# Mutations in a minibinder designed against a phospholipid N-methyltransferase

The target was a phospholipid N-methyltransferase from Thermoactinomycetaceae, or possibly one domain of it.

Target sequence: MSWRQRVQFLSRFLQNPKKIGSVTPSSRFLVEALLDPVDWAKVKTIVELGAGTGVLTRKIARRIRDDSHVYIFEQDSKLAQALKARYPQMIHCSDAKQLSFELEMNGVHQVDCIISSLPFANFSMKERVILLKGIQQVLAQKGVFIAYQYSLQMRGLFEEYFPHVDTRFIPFNLPPSFVYICRKDPCIHLKLDRKKNTLLTI

Starting binder sequence: NPPTPEELEHMNEYATAKLMEEINPGMGDAEFEAFLAEVHKRFKPLFSPDQLRRMRRNLRRYYREVQAAAAQ

Predicted structure:
Amino acid sequence: MSWRQRVQFLSRFLQNPKKIGSVTPSSRFLVEALLDPVDWAKVKTIVELGAGTGVLTRKIARRIRDDSHVYIFEQDSKLAQALKARYPQMIHCSDAKQLSFELEMNGVHQVDCIISSLPFANFSMKERVILLKGIQQVLAQKGVFIAYQYSLQMRGLFEEYFPHVDTRFIPFNLPPSFVYICRKDPCIHLKLDRKKNTLLTI
Amino acid sequence: NPPTPEELEHMNEYATAKLMEEINPGMGDAEFEAFLAEVHKRFKPLFSPDQLRRMRRNLRRYYREVQAAAAQ
Repeated sequence: MSWRQRVQFLSRFLQNPKKIGSVTPSSRFLVEALLDPVDWAKVKTIVELGAGTGVLTRKIARRIRDDSHVYIFEQDSKLAQALKARYPQMIHCSDAKQLSFELEMNGVHQVDCIISSLPFANFSMKERVILLKGIQQVLAQKGVFIAYQYSLQMRGLFEEYFPHVDTRFIPFNLPPSFVYICRKDPCIHLKLDRKKNTLLTI
Repeated sequence: NPPTPEELEHMNEYATAKLMEEINPGMGDAEFEAFLAEVHKRFKPLFSPDQLRRMRRNLRRYYREVQAAAAQ
């Protein structure tokens, strides 16, 4: 199949009203894949990048401890205003490229978890580097950075910034998505095997 | 039901990522411009003018990155 045929197919697929309602990043399977790797009992500070309408934000709010802090980055002013109104107890920031600066201004030097809905593949290489340097700088040694993307394009760059990157394919999301789980430390965090309900270690 | 503005933004992000998969070092300038013209033509009914501009700009930037990497 030529690129011309694939472009035409993609456009027809997305213009079909009966199928458009299923093209969202909000499936239960994607949300669980993003949130299940996090040790919620130990998280004191968490950052959400690209909060949007707050689908993940709501799930984070239900999981976070009362004495923990949530930083929300959303650059769209209307969406950010709605998030501030609904979650006044969270710290609201605009520009994810200013991640380390915003945290420093609040006296925070490192965070336990960063969850991202940002479309890294759609950014310039310069913007990707700025974002990943900021994420690497502020993430605690035992912390986790979790992001989803629609392709494997970003895997190599994530591996340049994190020595341990686990990639999971989420087929039960439209569009199908890849979840990247990035860590600084090797093999010291336990994972739940959802199929067998067992912990995985390396 | 028509997609919400948020759904359209996610669709735009998805479409852009899938379209980037078509760009490779073997695609010359003329072929890339034909590709970009087809993208504009086919997605014009779905996305706003601003979303189309951003999509095309992101695809062109990615094309330049692919060409630069191949030249090294």

All structures and outcomes described here were computed predictions, and none was measured in the laboratory.

## Round 1. Position 7

Glutamine in place of Glu7, in the binder's first helix, left predicted binding essentially unchanged. The glutamate had rested against target Thr24, whereas the glutamine only grazed target Ile20 and Gly21. The two side chains are similar in size, so the result suggested that the negative charge contributed little here. The starting design remained the parent sequence.

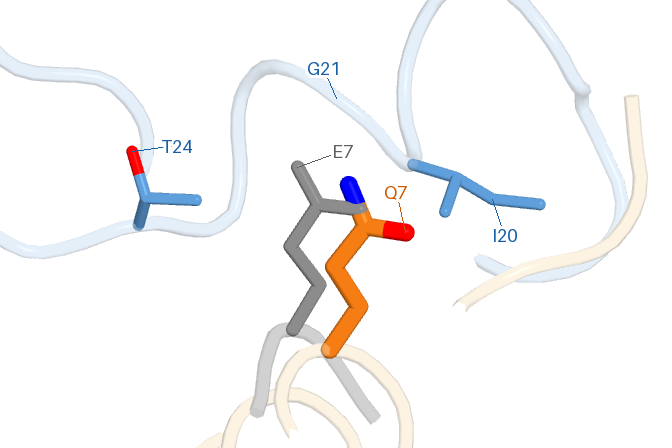
Glutamine in place of binder Glu7, with target Ile20, Gly21 and Thr24; in the close-ups, old side chains are gray, new ones orange and target residues blue. These views use one predicted model apiece and draw its polar contacts as dashes; only those that persist from model to model count as bonds in the text.

## Round 2. Positions 13 and 20

Asparagine in place of Glu13 and glutamine in place of Met20, both in the binder's first helix, gave a large predicted loss. In the parent sequence, Glu13 lay against target Pro119 and Met20 against target Ala121. The variant could not be placed on the target with confidence, so there were no new contacts to explain the loss or assign it to either mutation. The pair was set aside.

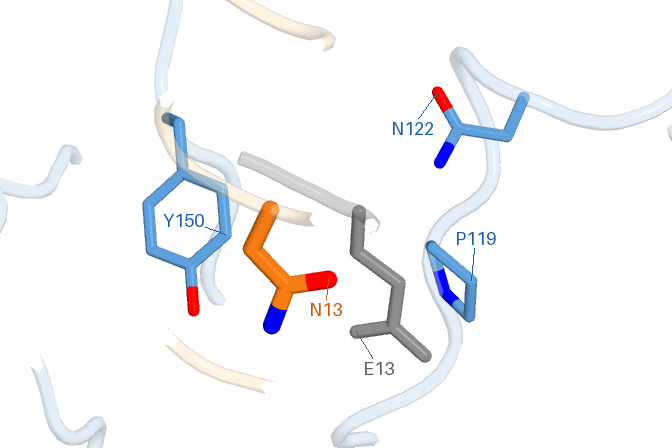
Asparagine in place of binder Glu13, with the variant laid onto the parent's pose beside target Pro119, Asn122 and Tyr150.

## Round 3. Positions 11, 34 and 38

With leucine in place of Met11, aspartate in place of Ala34 and leucine in place of Glu38, the binder was predicted to bind more tightly. In its first helix, Leu11 kept the methionine's contacts with target Ile20 and Val23 but no longer reached target Leu14. In the second helix, Asp34 stayed against target Trp3 and added a salt bridge to target Arg4.

Binder Leu38 gave up the glutamate's salt bridge to that arginine and its hydrogen bond to target Gln8, while still packing against target Trp3, Arg4 and Val7. Leucine plausibly suited this largely nonpolar patch, although no mutation was tested alone. Nearby, binder Arg42 left target Val7, gained a hydrogen bond to target Ser11 and came close to the like charge of target Arg12. All three mutations entered the parent sequence.

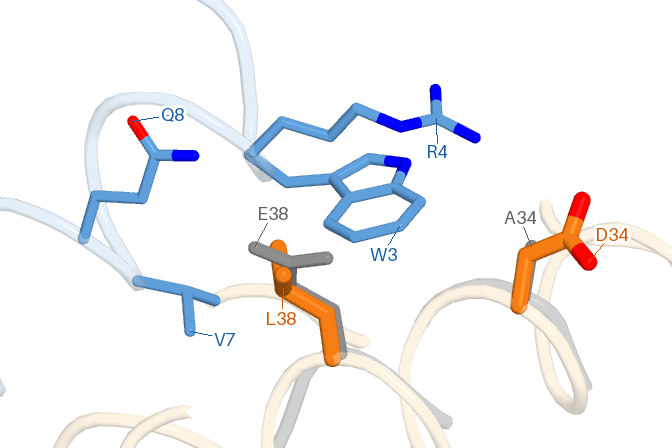
Leucine in place of binder Glu38 and aspartate in place of Ala34, with target Trp3, Arg4, Val7 and Gln8.

## Round 4. Positions 14, 19 and 46

The binder next received glutamine in place of Tyr14, arginine in place of Leu19 and glutamate in place of Leu46, and computed binding went down sharply. In the first helix, Tyr14 had packed against target Leu14, Tyr150, Pro175 and Pro176, and Leu19 against target Val7 and Leu10. Leu46, in the second helix, had covered target Leu14 and Gln15.

No reliable pose emerged for the variant. Each mutation put a polar or charged group on a mostly hydrophobic surface, a likely source of the loss, but their shares could not be separated. None was retained.

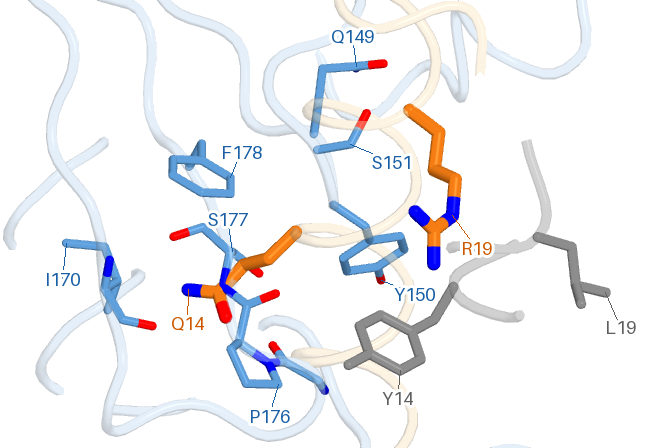
Arginine in place of binder Leu19 and glutamine in place of Tyr14, with the variant laid onto the parent's pose and target Tyr150, Pro175, Pro176 and neighbors drawn.

## Round 5. Position 35

Isoleucine in place of Phe35, in the binder's second helix, produced a large predicted loss. The phenylalanine had packed against target Trp3 and Val7, and without it the binding mode became uncertain. Isoleucine is also hydrophobic, but it is smaller and branches near the backbone, so it may have failed to fill the space occupied by the flat ring. The parent sequence kept Phe35.

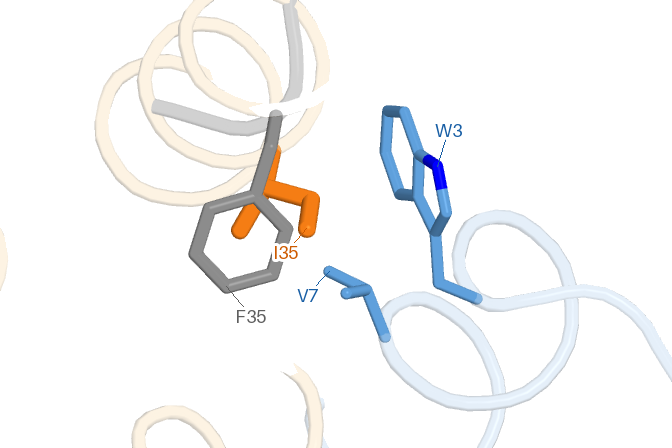
Isoleucine in place of binder Phe35, with the variant laid onto the parent's pose beside target Trp3 and Val7.

## Round 6. Positions 58 and 61

A variant with leucine in place of Asn58 and tyrosine in place of Arg61, both in the binder's third helix, was predicted to bind more weakly. Asn58 had touched target Asn122, while Arg61 had hydrogen-bonded to that residue's backbone and lain against target Ser124.

The binder shifted, bringing Leu58 onto target Pro171 and Phe172. Tyr61 met target Phe169 and Pro176 and bonded to the backbone of target Tyr150. Binder Glu13 gained a salt bridge to target Arg28, but binder Glu6 and His10 lost their hydrogen bonds to target Thr53 and Tyr150, respectively. The new contacts apparently did not compensate for the old ones, and both mutations were dropped.

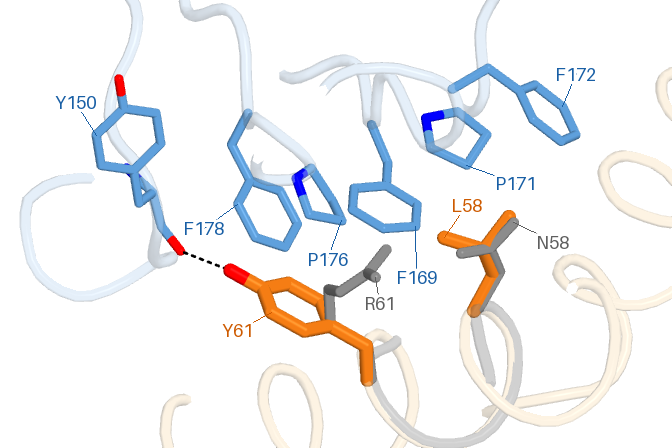
Tyrosine in place of binder Arg61 and leucine in place of Asn58, with the old binder laid onto the new pose and target Tyr150, Phe169, Pro171, Phe172, Pro176 and Phe178 drawn.

## Round 7. Position 34

Leucine in place of Asp34, in the binder's second helix, made no appreciable difference to computed binding. Contact with target Trp3 persisted, while the salt bridge to target Arg4 disappeared. Either that bridge was worth little or the leucine's nonpolar surface made up for it. Asp34 stayed in the parent sequence.

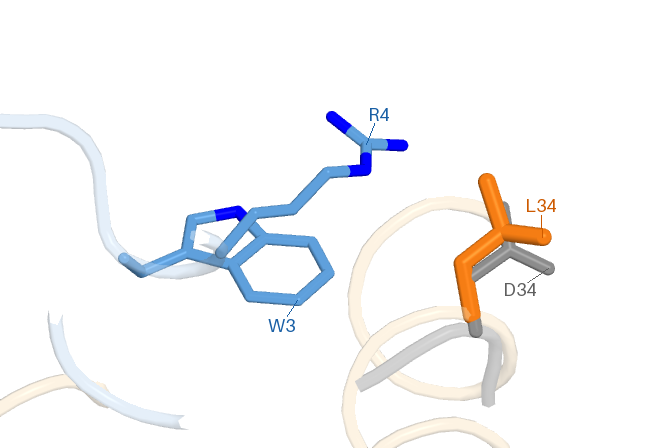
Leucine in place of binder Asp34, with target Trp3 and Arg4.

## Round 8. Positions 21 and 65

Asparagine in place of Glu21, together with arginine in place of Glu65, lowered the binder's predicted affinity. Glu21, in the first helix, had only brushed target Ser151, and in a shifted pose Asn21 hydrogen-bonded to target Asp76. Glu65, in the third helix, had formed a salt bridge with target Arg128 and a hydrogen bond to the backbone of target Met125, whereas Arg65 found no stable partner.

Reversing the charge beside a target arginine was a plausible, though unisolated, cause. As in round 6, binder Glu6 and His10 also lost their hydrogen bonds. The parent sequence was unchanged.

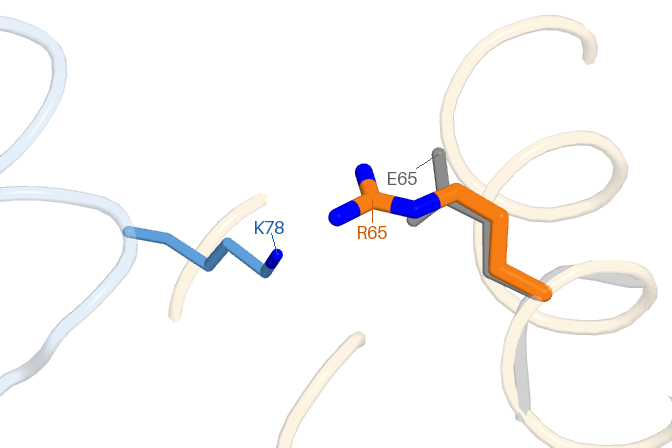
Arginine in place of binder Glu65, with the old binder laid onto the new pose and target Lys78 drawn.

## Round 9. Positions 13 and 20

Asparagine in place of Glu13 and glutamine in place of Met20, now made in the binder carrying the round 3 mutations, gave a large predicted gain. Asn13 preserved the glutamate's packing against target Pro119 and Tyr150 and added a hydrogen bond to target Asn122. Gln20 stayed against target Ala121, and formed hydrogen bonds to its backbone and to target Gln153. Binder Tyr14, Glu21 and Arg61 also gained contacts.

Amides can both donate and accept hydrogen bonds, which probably suited this polar part of the target. The contrast with round 2 suggested that the benefit depended on the rest of the binder, although the contacts did not show how. Both mutations were carried forward.

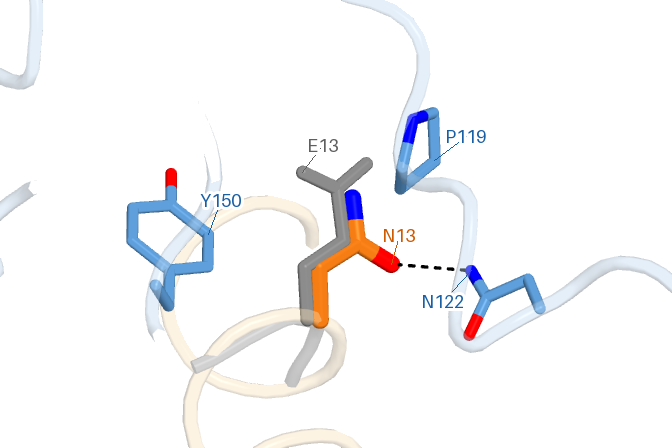
Asparagine in place of binder Glu13, with target Pro119, Asn122 and Tyr150.

## Round 10. Positions 10 and 38

Computed binding fell steeply for the binder with glutamine in place of His10 and glutamate in place of Leu38. His10, in the first helix, had packed against target Pro25, but the pose moved and Gln10 lay against target Tyr150. Glu38, in the second helix, still touched target Trp3 and Arg4 but lacked the leucine's contact with target Val7. Binder Tyr14, Gln20 and Glu21 lost packing as well.

Together with round 3, this was consistent with a preference for leucine at position 38, but the histidine replacement could equally have been responsible. Neither mutation was kept.

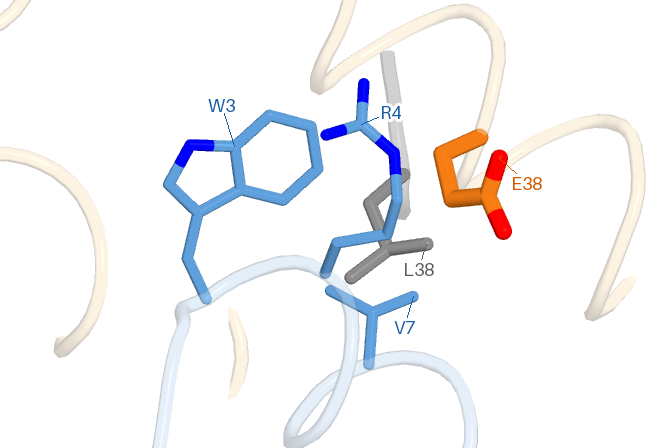
Glutamate in place of binder Leu38, with target Trp3, Arg4 and Val7.

## Round 11. Position 58

With isoleucine in place of Asn58, in its third helix, the binder was predicted to bind far more weakly. The asparagine had been hydrogen-bonded to target Asn122, an interaction that an isoleucine side chain cannot make. That bond may have mattered in this parent sequence, but the variant had no dependable pose with which to check the idea. The mutation was not adopted.

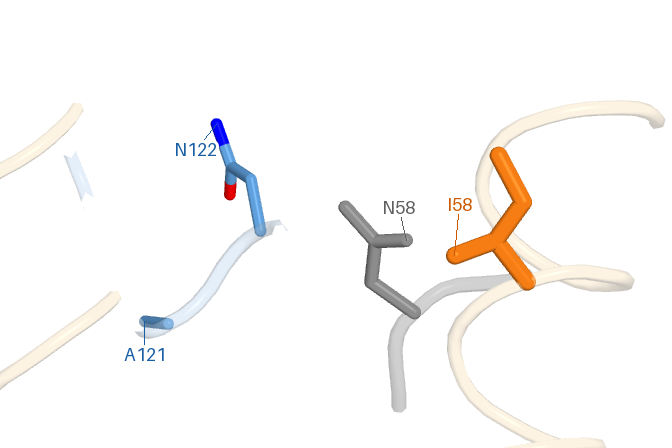
Isoleucine in place of binder Asn58, with the variant laid onto the parent's pose beside target Ala121 and Asn122.

## Round 12. Positions 16 and 42

Isoleucine in place of Thr16 and serine in place of Arg42 raised the binder's computed affinity. In the first helix, Thr16 had scarcely reached target Ala121 and Asn122, whereas the larger, nonpolar Ile16 packed against Ala121. In the second helix, Arg42 had touched target Gln8 and bonded to target Ser11 and Gln15. Ser42 held the latter two through backbone hydrogen bonds, and binder Leu38 now reached target Gln8.

Closer packing and the removal of a positive charge near target Arg12 could each have helped. In the third helix, binder Asn58 moved its hydrogen bond from target Asn122 to the backbone of target Ala121, and binder Tyr62 bonded to target Gln153. This variant became the parent sequence.

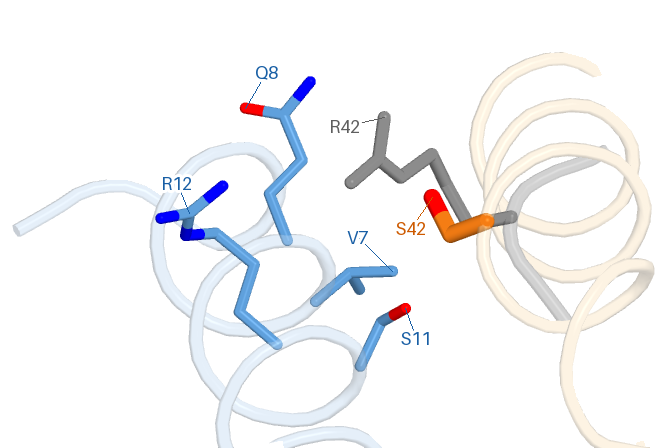
Serine in place of binder Arg42, with target Val7, Gln8, Ser11 and Arg12.

## Round 13. Position 58

Isoleucine in place of Asn58, introduced into the binder from round 12, brought a predicted gain. It exchanged the hydrogen bond to the backbone of target Ala121 for packing against target Asn122.

Unlike in round 11, binder Asn58 was no longer bonded to target Asn122 and may therefore have been easier to replace. The two parents differed only at positions 16 and 42, so one or both of those mutations apparently altered what position 58 could accommodate. Ile58 was carried forward.

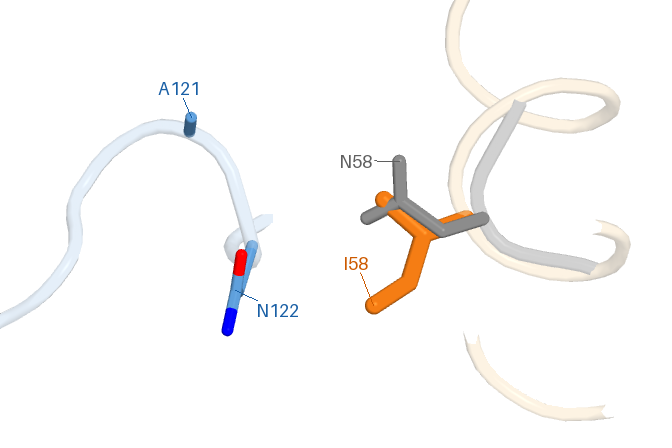
Isoleucine in place of binder Asn58, with target Ala121 and Asn122.

## Round 14. Positions 12 and 13

Leucine in place of Asn12 and alanine in place of Asn13, in the binder's first helix, resulted in a predicted loss. Neither residue at position 12 made lasting contact with the target. Ala13 still touched target Tyr150 but lacked the asparagine's packing against target Pro119 and its hydrogen bond to target Asn122. Binder Gln20 also lost a hydrogen bond to target Arg128. Shortening residue 13 was thus the likelier cause, and the parent sequence kept both asparagines.

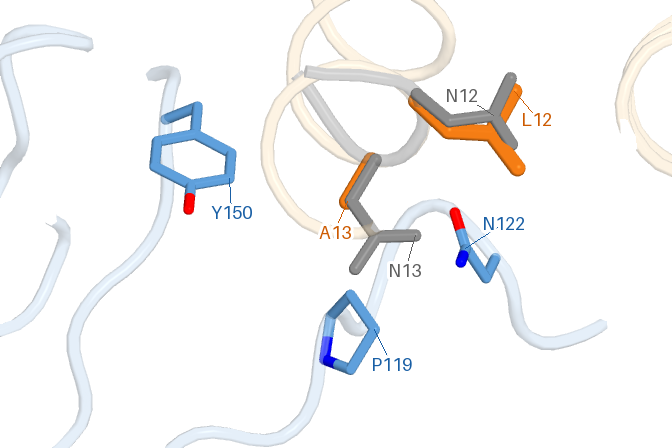
Alanine in place of binder Asn13 and leucine in place of Asn12, with target Pro119, Asn122 and Tyr150.

## Round 15. Positions 11 and 35

When the binder carried alanine in place of Leu11 and tryptophan in place of Phe35, computed binding went down. In the first helix, Leu11 had packed against target Val23, while Ala11 lay against target Leu14 and Ile20. In the second helix, Trp35 touched target Trp3 and Val7, as the phenylalanine had.

Contacts along the first helix rearranged: binder Lys18 bonded to the backbone of target Tyr150, while binder Asn13 left that tyrosine and binder Tyr14 left target Pro176. A smaller residue at 11 or a bulkier ring at 35 might have disturbed the fit, but the contacts did not distinguish them. Both mutations were discarded.

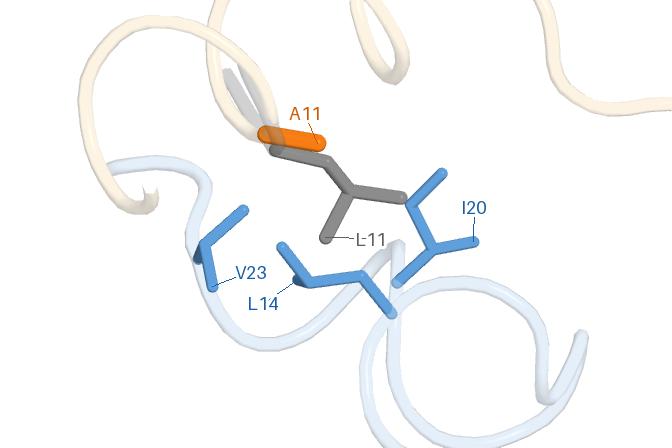
Alanine in place of binder Leu11, with target Leu14, Ile20 and Val23.

## Final design and predicted preferences of the target

The best design was that of round 13. It differed from the start by Leu11, Asn13, Ile16, Gln20, Asp34, Leu38, Ser42 and Ile58, and was predicted to bind far more tightly, with a confidently modelled interface.

Final binder sequence: NPPTPEELEHLNNYAIAKLQEEINPGMGDAEFEDFLALVHKSFKPLFSPDQLRRMRRILRRYYREVQAAAAQ

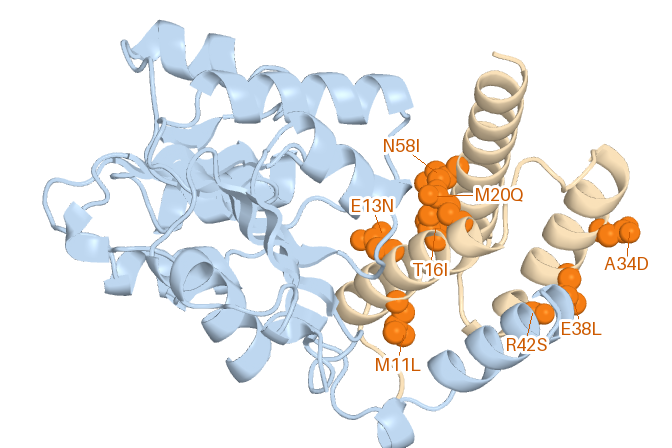
The final complex, with the target in pale blue, the binder in pale orange and the side chains that differ from the start as orange spheres.

The predictions favored hydrophobic cover for the target helix bearing Trp3, Val7, Leu10 and Leu14. Binder Tyr14, Leu19, Phe35, Leu38, Val39, Phe43 and Leu46 supplied it, with Tyr14 also reaching target Tyr150, Pro175 and Pro176. At position 35, phenylalanine was strongly preferred to isoleucine, while position 34 accepted aspartate or leucine.

Around target Ala121, Asn122 and Gln153, the predictions favored hydrogen-bonding amides at binder positions 13 and 20, with isoleucines at 16 and 58 for packing. The amide pair and Ile58 helped only after other mutations were in place, so they should be judged within the full sequence.

Changes to avoid, on evidence from combined mutations, included polar or charged residues on the hydrophobic face, alanine at binder position 11 or 13, and positive charge at 42 or 65, near target Arg12 and Arg128. Every variant whose pose shifted also lost predicted binding, which favored keeping binder His10, Arg61 and Glu65 with their original partners on the target.